# Editing a minibinder against an Lcl C-terminal domain protein

The target is an Lcl C-terminal domain-containing protein from Vibrionaceae: MKSKLTIAASILCLVGISTQTYAQTCKPDIIAPTTNIEQFTVHKDGTVTDAATGLMWTTCTMGQRYSADNCIGTLKTFPTWSDALLAVDDANSSNLLGYSDWRLPNIKELGSIVERSCSAPAIRLEVFKSTPKVLYWSNTPDSKVNPQLKARVIDFNEGTEFASLAQSNIYLRLVRDLKETSN

The starting design is a 63-residue minibinder: MSKKEELKELLKKVKESLSLGIQGSPSEIALYVYMEKYGYKVEDFSEEQVESFIKVLKKKRGF

Predicted complex (target, then binder):
Amino acid sequence: MKSKLTIAASILCLVGISTQTYAQTCKPDIIAPTTNIEQFTVHKDGTVTDAATGLMWTTCTMGQRYSADNCIGTLKTFPTWSDALLAVDDANSSNLLGYSDWRLPNIKELGSIVERSCSAPAIRLEVFKSTPKVLYWSNTPDSKVNPQLKARVIDFNEGTEFASLAQSNIYLRLVRDLKETSN
Amino acid sequence: MSKKEELKELLKKVKESLSLGIQGSPSEIALYVYMEKYGYKVEDFSEEQVESFIKVLKKKRGF
């Protein structure tokens, strides 16, 4: 009697406090989902296959590693577009996740994993685990603006696209082409 | 030679290699597309950008 009551009360109190952190907001009844969860296959090796686009993604944001169905570790920032290109070269040189043909996504590809029925972040967290609500690089240039080169980025807080030169908090998710399909 | 001239030489070699059917790295292809498809010129870049792109292109070519 007394031991069960004491243990249960203490555990429930601590657990309740632990669970009040950040939560994604999804409103599929107001905004039609733009992705189908079934288009994605999450592999045990830390990759995601997207059947709708014929692409494979890293499950985790660069700097994290895939372990026990989660993305763990410290996120890495890439303040310039050239830093992102160096990260691609490094990933391929080290055969990241067993592949050597990684690249930056273009803006359309990056936009294809935005889930517009969700915010904070605007992505399927069941698939792209632990994705922060931050900016991600693409390899799509902005329109030419003299004298500075800009690249398109997406803010995964709400899936907003814009141009960026440099910022301290720009992140990266790599992509590769799957084997070509007939037709 | 200046850093901008050095970058121009590196990009010229990338263009020649790709035109001969030699497979380029993802970084070489990305910079080639920016220059050839989107019309960026080395003169449009800041000195910091030029140095960064040289670093990217030399990493692929160096041991």

The site on the target includes a helical stretch from W81 to S93, where W81, L85 and L86 offer nonpolar surface and D83, D89 and D90 carry negative charge. Loop residues such as W102, R103, P141, D142 and K150 complete it.

All structures and binding outcomes here are computed predictions, not measurements. Each candidate is made from, and compared with, the best design so far, called the baseline. The first baseline is the starting design, which has no reliable placement on the target.

## Y34M

Due to Y34M, the predicted interaction is reinforced. The binder now takes up a defined position, with M34, in its second helix, lying against the target's W81, P141 and L149. Methionine is flexible and nonpolar, so it probably fits this hydrophobic patch more easily than a rigid tyrosine ring. This candidate becomes the baseline.

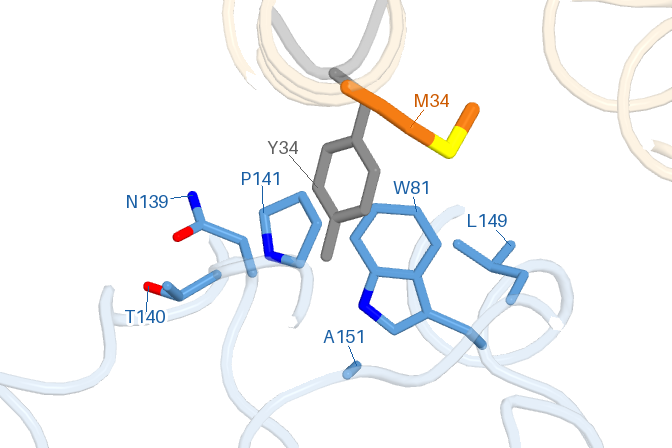
Y34M near the target's W81, P141 and L149, with the old side chain in gray, the new one in orange and target residues in blue. Throughout, dashed lines are the polar contacts of just the one model drawn; the text goes by what most predictions agree on, which may be fewer bonds.

## K59R

K59R probably leaves the binder holding the target more tightly, according to the prediction. K59, in the loop after the binder's third helix, forms a salt bridge with the target's D90. R59 keeps that bridge and also rests against the target's L86. Arginine's longer reach and flat charged end may let it serve both neighbours. The baseline now carries Y34M/K59R.

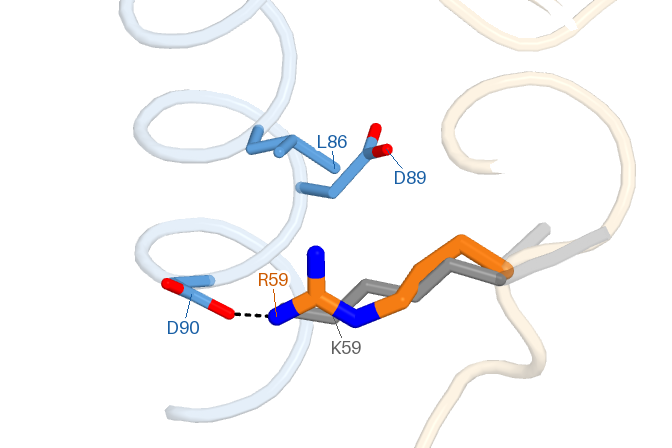
K59R beside the target's L86, D89 and D90.

## V56I

In the prediction, V56I appears to compromise binding severely. V56, in the binder's third helix, nestles against the target's L85 and L86, whereas the isoleucine candidate cannot be placed reliably. Both residues are hydrophobic and branched, which suggests a fit too snug for an extra carbon. V56 stays.

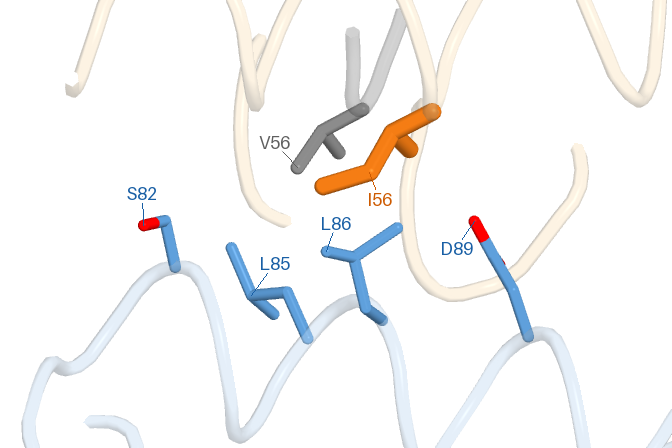
V56I next to the target's L85 and L86.

## Y40R/F53Q

Once Y40R/F53Q is introduced, the predicted interaction weakens sharply and the binding mode becomes uncertain. In the baseline, the binder's loop residue Y40 hydrogen-bonds to the backbone of the target's D142 and touches L149. F53, in the third helix, meets the target's W81 and L149. Trading both rings for polar side chains plausibly strips away hydrophobic contact, though the loss cannot be assigned to either edit. Neither is kept.

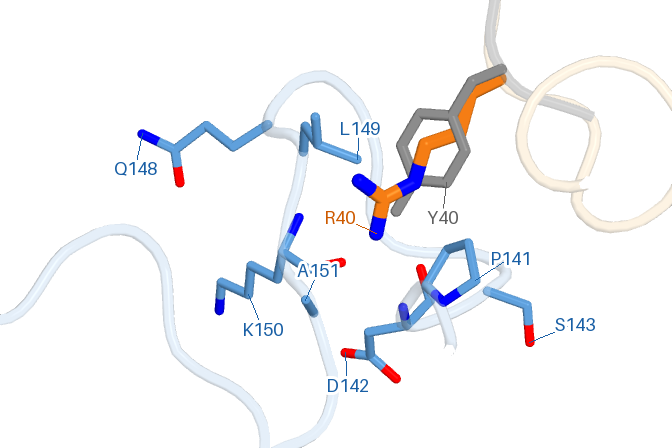
Y40R, laid onto the earlier design's pose, near the target's D142 and L149.

## M34E

The M34E variant is predicted to bind the target far worse. The binder's M34 sits among the target's W81, P141 and L149, and with glutamate there the complex has no dependable arrangement. A carboxylate would have to give up water in this nonpolar patch with little in return, which likely explains the result. M34 remains.

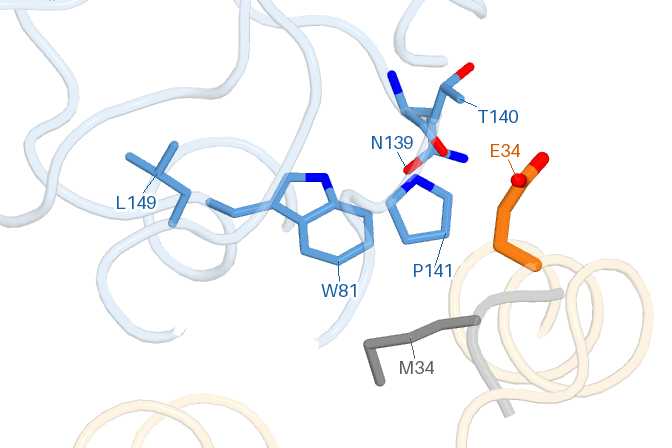
M34E facing the target's W81, P141 and L149.

## Y40I

In terms of predicted binding, Y40I makes the binder inferior to the baseline. I40 still touches the target's L149 and adds P141, but it cannot make tyrosine's hydrogen bond to the D142 backbone. Contacts appear elsewhere, including the binder's F53 with the target's L85, without making up the difference. The lost hydrogen bond may matter more than the added nonpolar contact, and Y40 is retained.

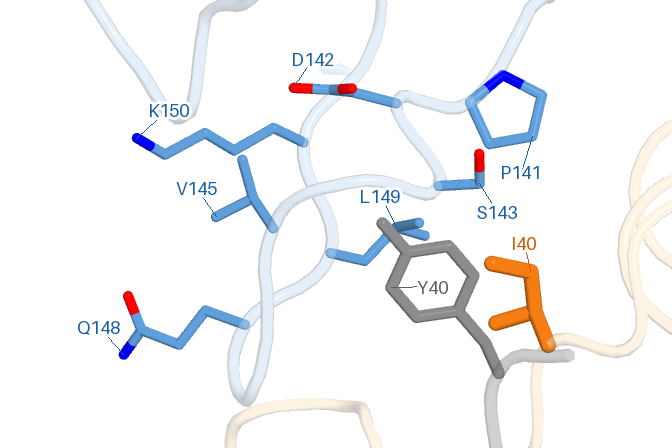
Y40I beside the target's P141, D142 and L149.

## G62D

Due to G62D, the modelled interaction is undermined. Position 62 lies in the binder's tail, and neither residue makes lasting contact with the target, so the contacts offer no explanation. Lost backbone freedom or added negative charge could contribute, but both are conjecture. The baseline keeps G62.

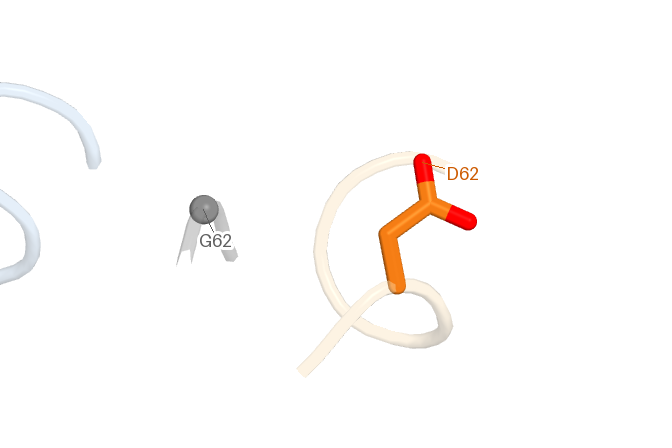
G62D, with the old binder laid onto the new pose and no target residue close enough to be drawn.

## K55R/R59S

K55R/R59S probably leaves the binder attached much less tightly, and the prediction no longer settles on a placement. In the baseline, K55 in the third helix and R59 just beyond it both lean on the target's L86, while R59 also pairs with D90. Serine is too short and lacks the charge to take over that role. This makes R59S a reasonable suspect, but K55R may contribute too. Both edits are dropped.

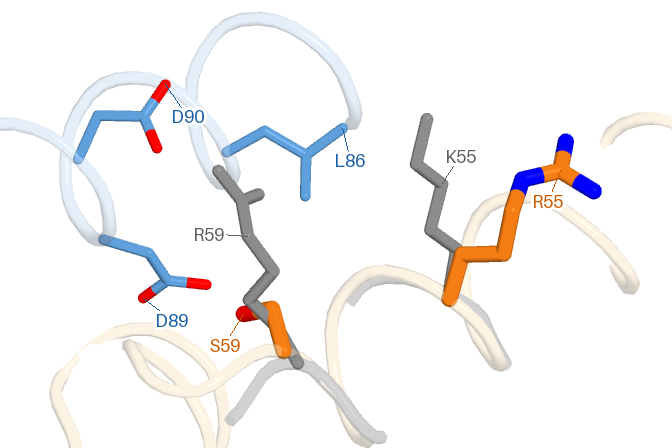
K55R/R59S, laid onto the earlier design's pose, near the target's L86, D89 and D90.

## F53L

According to the prediction, F53L appears to compromise binding. The binder's F53 reaches the target's W81 and L149, whereas L53 meets only S82. The binder's L31 and V56 also lose touch with the target's L85, and its E48 comes close to the like-charged D83, although S52 gains a hydrogen bond there. Hydrophobicity alone seems insufficient at position 53, where the ring's size and shape probably count. F53 stays.

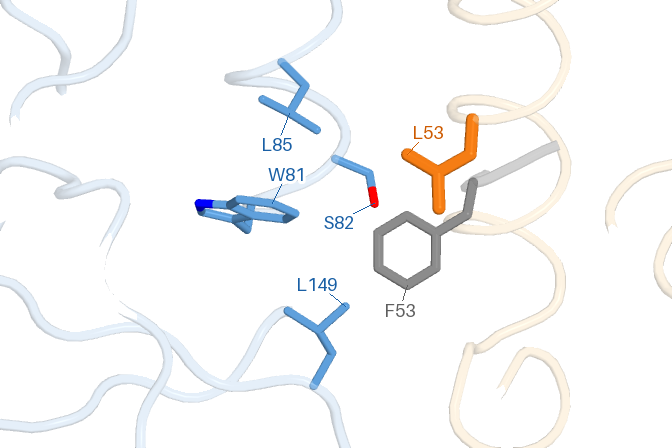
F53L among the target's W81, S82, L85 and L149.

## S27P/R61I

Once S27P/R61I is introduced, the modelled interaction weakens greatly, leaving no trustworthy pose. S27, early in the binder's second helix, hydrogen-bonds to the target's D89 and to the backbone of L85. R61, in the tail, only grazes the target's S93. Proline has no hydrogen to donate to such bonds, so S27P is the likelier cause, though the edits are not separated. The baseline is unchanged.

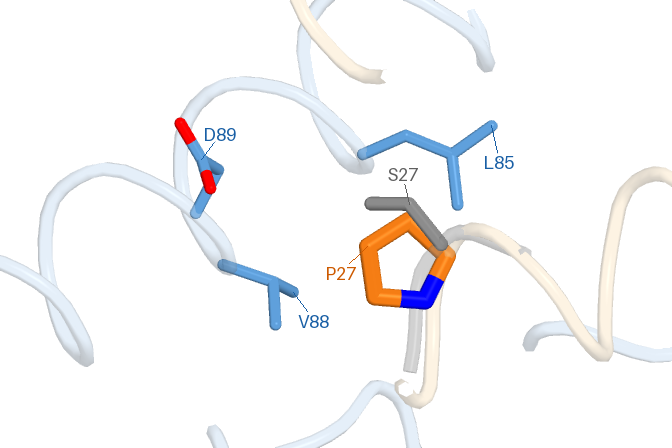
S27P beside the target's L85, V88 and D89.

## F45Y

The F45Y variant is expected to bind the target much worse. F45, in the loop before the binder's third helix, lies against the target's L149, and with tyrosine the binder's position becomes uncertain. The only addition is a hydroxyl, which may lack room or a polar partner, either at the interface or within the binder. F45 is kept.

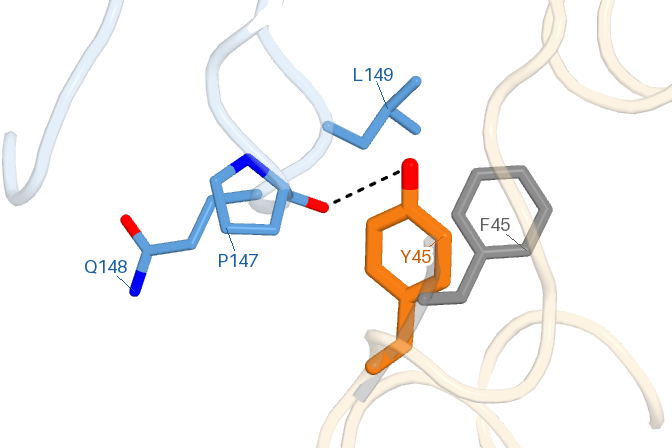
F45Y near the target's P147, Q148 and L149.

## Q49E/S52N

In terms of binding the target, Q49E/S52N is predicted to make the binder far superior to the baseline. Both positions lie in the third helix, where Q49 only brushes the target's L149 and S52 only brushes S82. Now E49 rests against the target's T80 and S82, while N52 hydrogen-bonds to S82 and D83. Asparagine's amide can both donate and accept hydrogen bonds, which suits this polar edge.

The binder also shifts on the target. Its P26 reaches the target's W102, and its Y38 engages D142 and the S143 backbone. In exchange, the binder's S27 lets go of D89, L31 of L85, and M34 of L149. The gain belongs to the pair of edits and may owe much to this repositioning. The baseline becomes Y34M/Q49E/S52N/K59R.

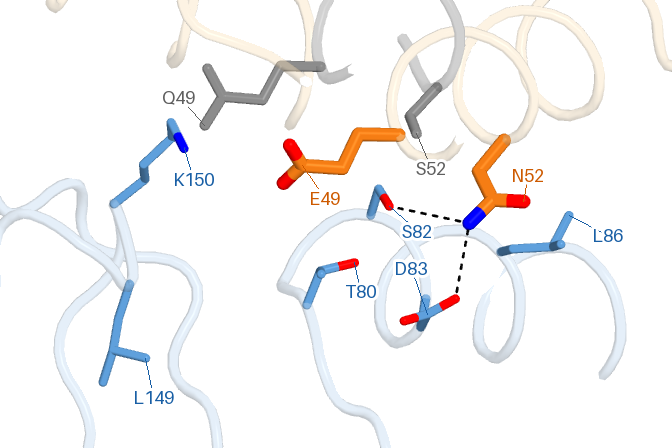
Q49E/S52N near the target's T80, S82 and D83.

## D44E

With D44E, the predicted interaction is essentially undisturbed. This binder loop residue hydrogen-bonds to the target's K150 through its backbone both before and after the edit, which probably explains why side-chain length matters little. The binder's Y38 loses its contact with the target's D142 at no evident cost. With nothing gained, D44 stays.

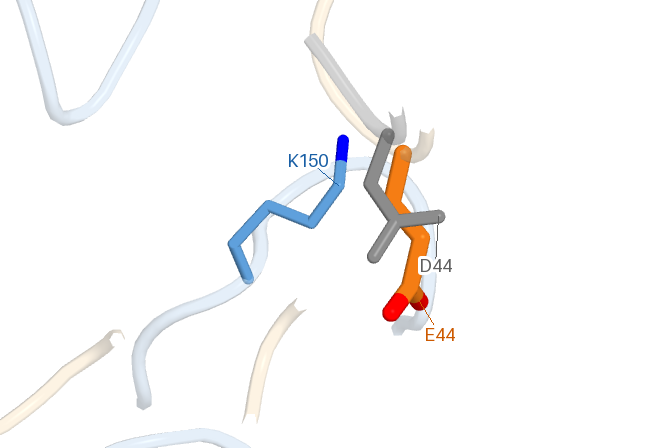
D44E beside the target's K150.

## K4R/D44E

K4R/D44E probably leaves the binder about as tightly attached as the baseline, in the prediction. Position 4, in the first helix, makes no persistent target contact as lysine or arginine, and E44 again keeps the backbone bond to the target's K150. The binder's L31 regains the target's L85, while Y38 slips from D142. Both edits preserve charge and seem to leave the interface much as it was. Neither is carried forward.

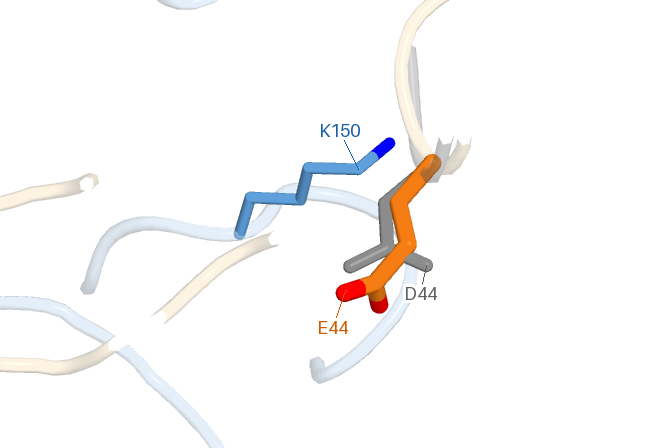
D44E, from the K4R/D44E candidate, next to the target's K150.

## E49A

As modelled, E49A appears to compromise binding heavily. The binder's E49 lies against the target's T80 and S82, but alanine hardly reaches S82. Farther away, the binder's Y38 loses its contact with D142 and its hydrogen bonds to S143, and new contacts with L149 and L86 do not compensate. This single edit shows that E49 matters to the baseline, perhaps by holding the shifted pose, though it does not distinguish length from charge. E49 remains.

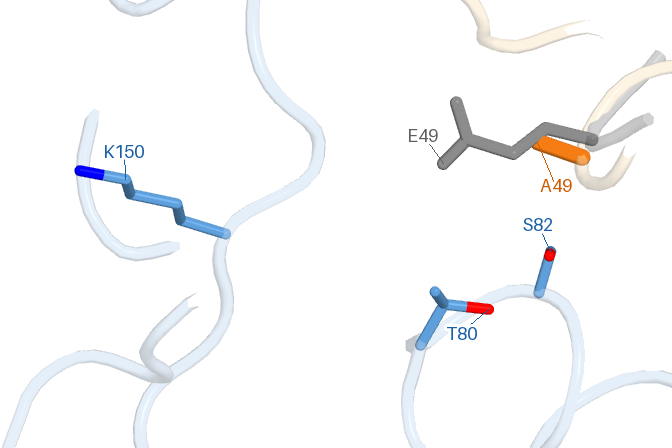
E49A near the target's T80, S82 and K150.

## M34S/E49G

Once M34S/E49G is introduced, the predicted interaction weakens drastically and no convincing placement remains. Serine is too small to replace the binder's M34 against the target's W81 and P141. Glycine removes the side chain that meets T80 and S82, and may also loosen the third helix. Either edit could be responsible, and both are discarded.

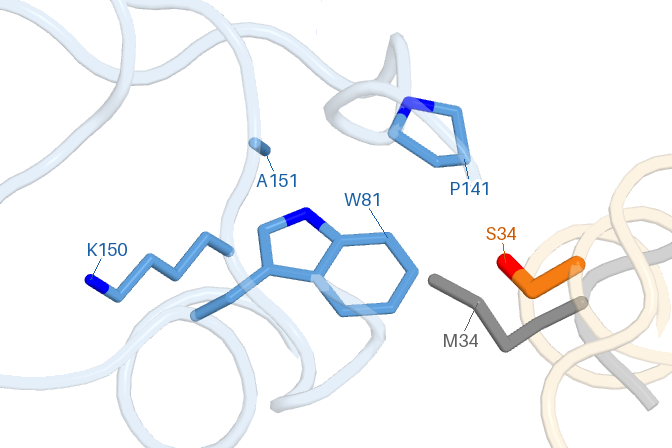
M34S facing the target's W81 and P141.

## P26V/R59L

The P26V/R59L variant is predicted to bind the target far worse. P26, at the start of the binder's second helix, touches the target's W102 and R103, while V26 keeps only R103. In this baseline, R59 forms salt bridges with the target's D89 and D90 and hydrogen-bonds to S93 and the D89 backbone. L59 holds on to none of them. Losing this polar network is a likely cause, but P26V may share the blame. P26 and R59 stay.

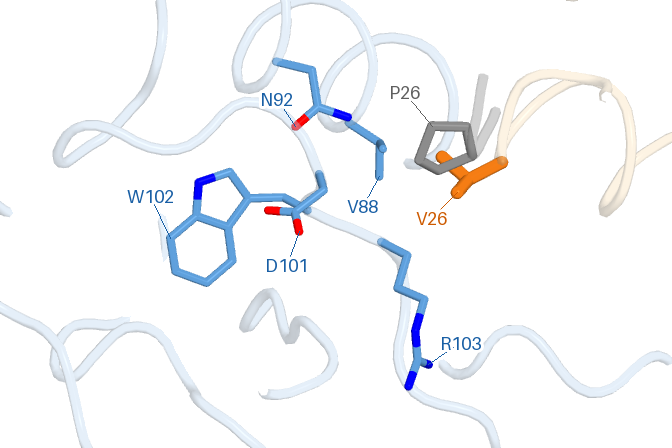
P26V beside the target's W102 and R103.

## E49N/N52S

In terms of expected binding, E49N/N52S makes the binder markedly inferior to the baseline. N49 no longer meets the target's T80 and S82, and S52 merely skims S82 where N52 hydrogen-bonds to S82 and D83. The pose shifts, with the binder's P26 leaving W102, Y38 leaving D142 and the S143 backbone, and S27 returning to D89. This largely undoes the rearrangement seen with Q49E/S52N, suggesting that the shorter side chains together cannot sustain it. The edits are not kept.

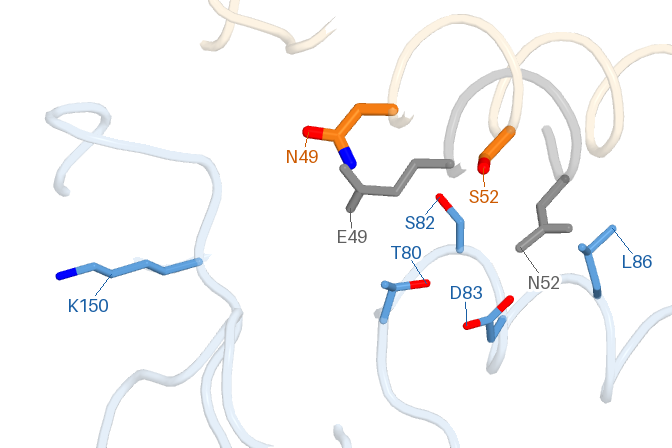
E49N/N52S near the target's T80, S82 and D83.

## The final design

The best design overall carries Y34M/Q49E/S52N/K59R: MSKKEELKELLKKVKESLSLGIQGSPSEIALYVMMEKYGYKVEDFSEEEVENFIKVLKRKRGF

It is predicted to bind far better than the starting design, and its interface is modelled with confidence.

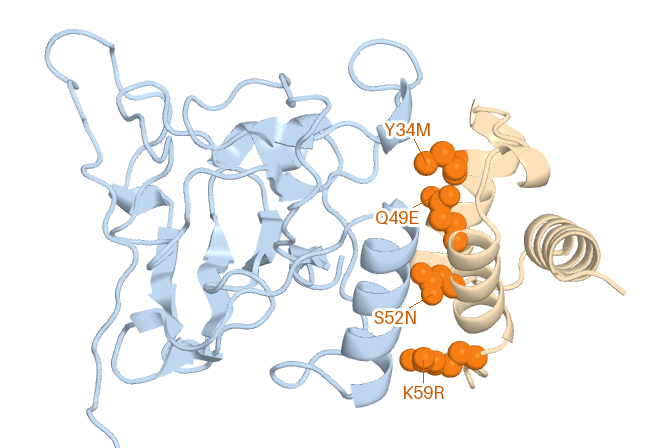
The whole final complex, with the target in pale blue, the binder in pale orange and the side chains that differ from the start as orange spheres.

## What this target wants from a binder

The predictions favor a closely fitted nonpolar centre. The binder's A30, M34 and F53 gather around the target's W81, with M34 extending to P141 and F53 to L85, while K55 and V56 cover L86. Position 34 does best with flexible, nonpolar methionine, position 53 with a phenyl ring, and position 56 with compact valine.

Around this centre, the predictions favor polar side chains with enough reach. The binder's R59 serves the target's acidic D89 and D90, and E49 with N52 engages T80, S82 and D83. The binder's Y38 and Y40 hydrogen-bond to the loop containing D142 and S143, while F45 lies against K150. At the start of the second helix, P26 meets the target's W102 and R103, and S27 bonds to the L85 backbone.

The predictions disfavor glutamate or tyrosine at binder position 34, leucine at 53, isoleucine at 40 or 56, a hydroxyl on F45, and shortening of E49. Replacing R59 with an uncharged residue also fares poorly, though it is only tested alongside other edits. Charge-preserving swaps at positions 4 and 44 are tolerated without benefit, but G62D shows that even a residue away from the interface can lower predicted binding.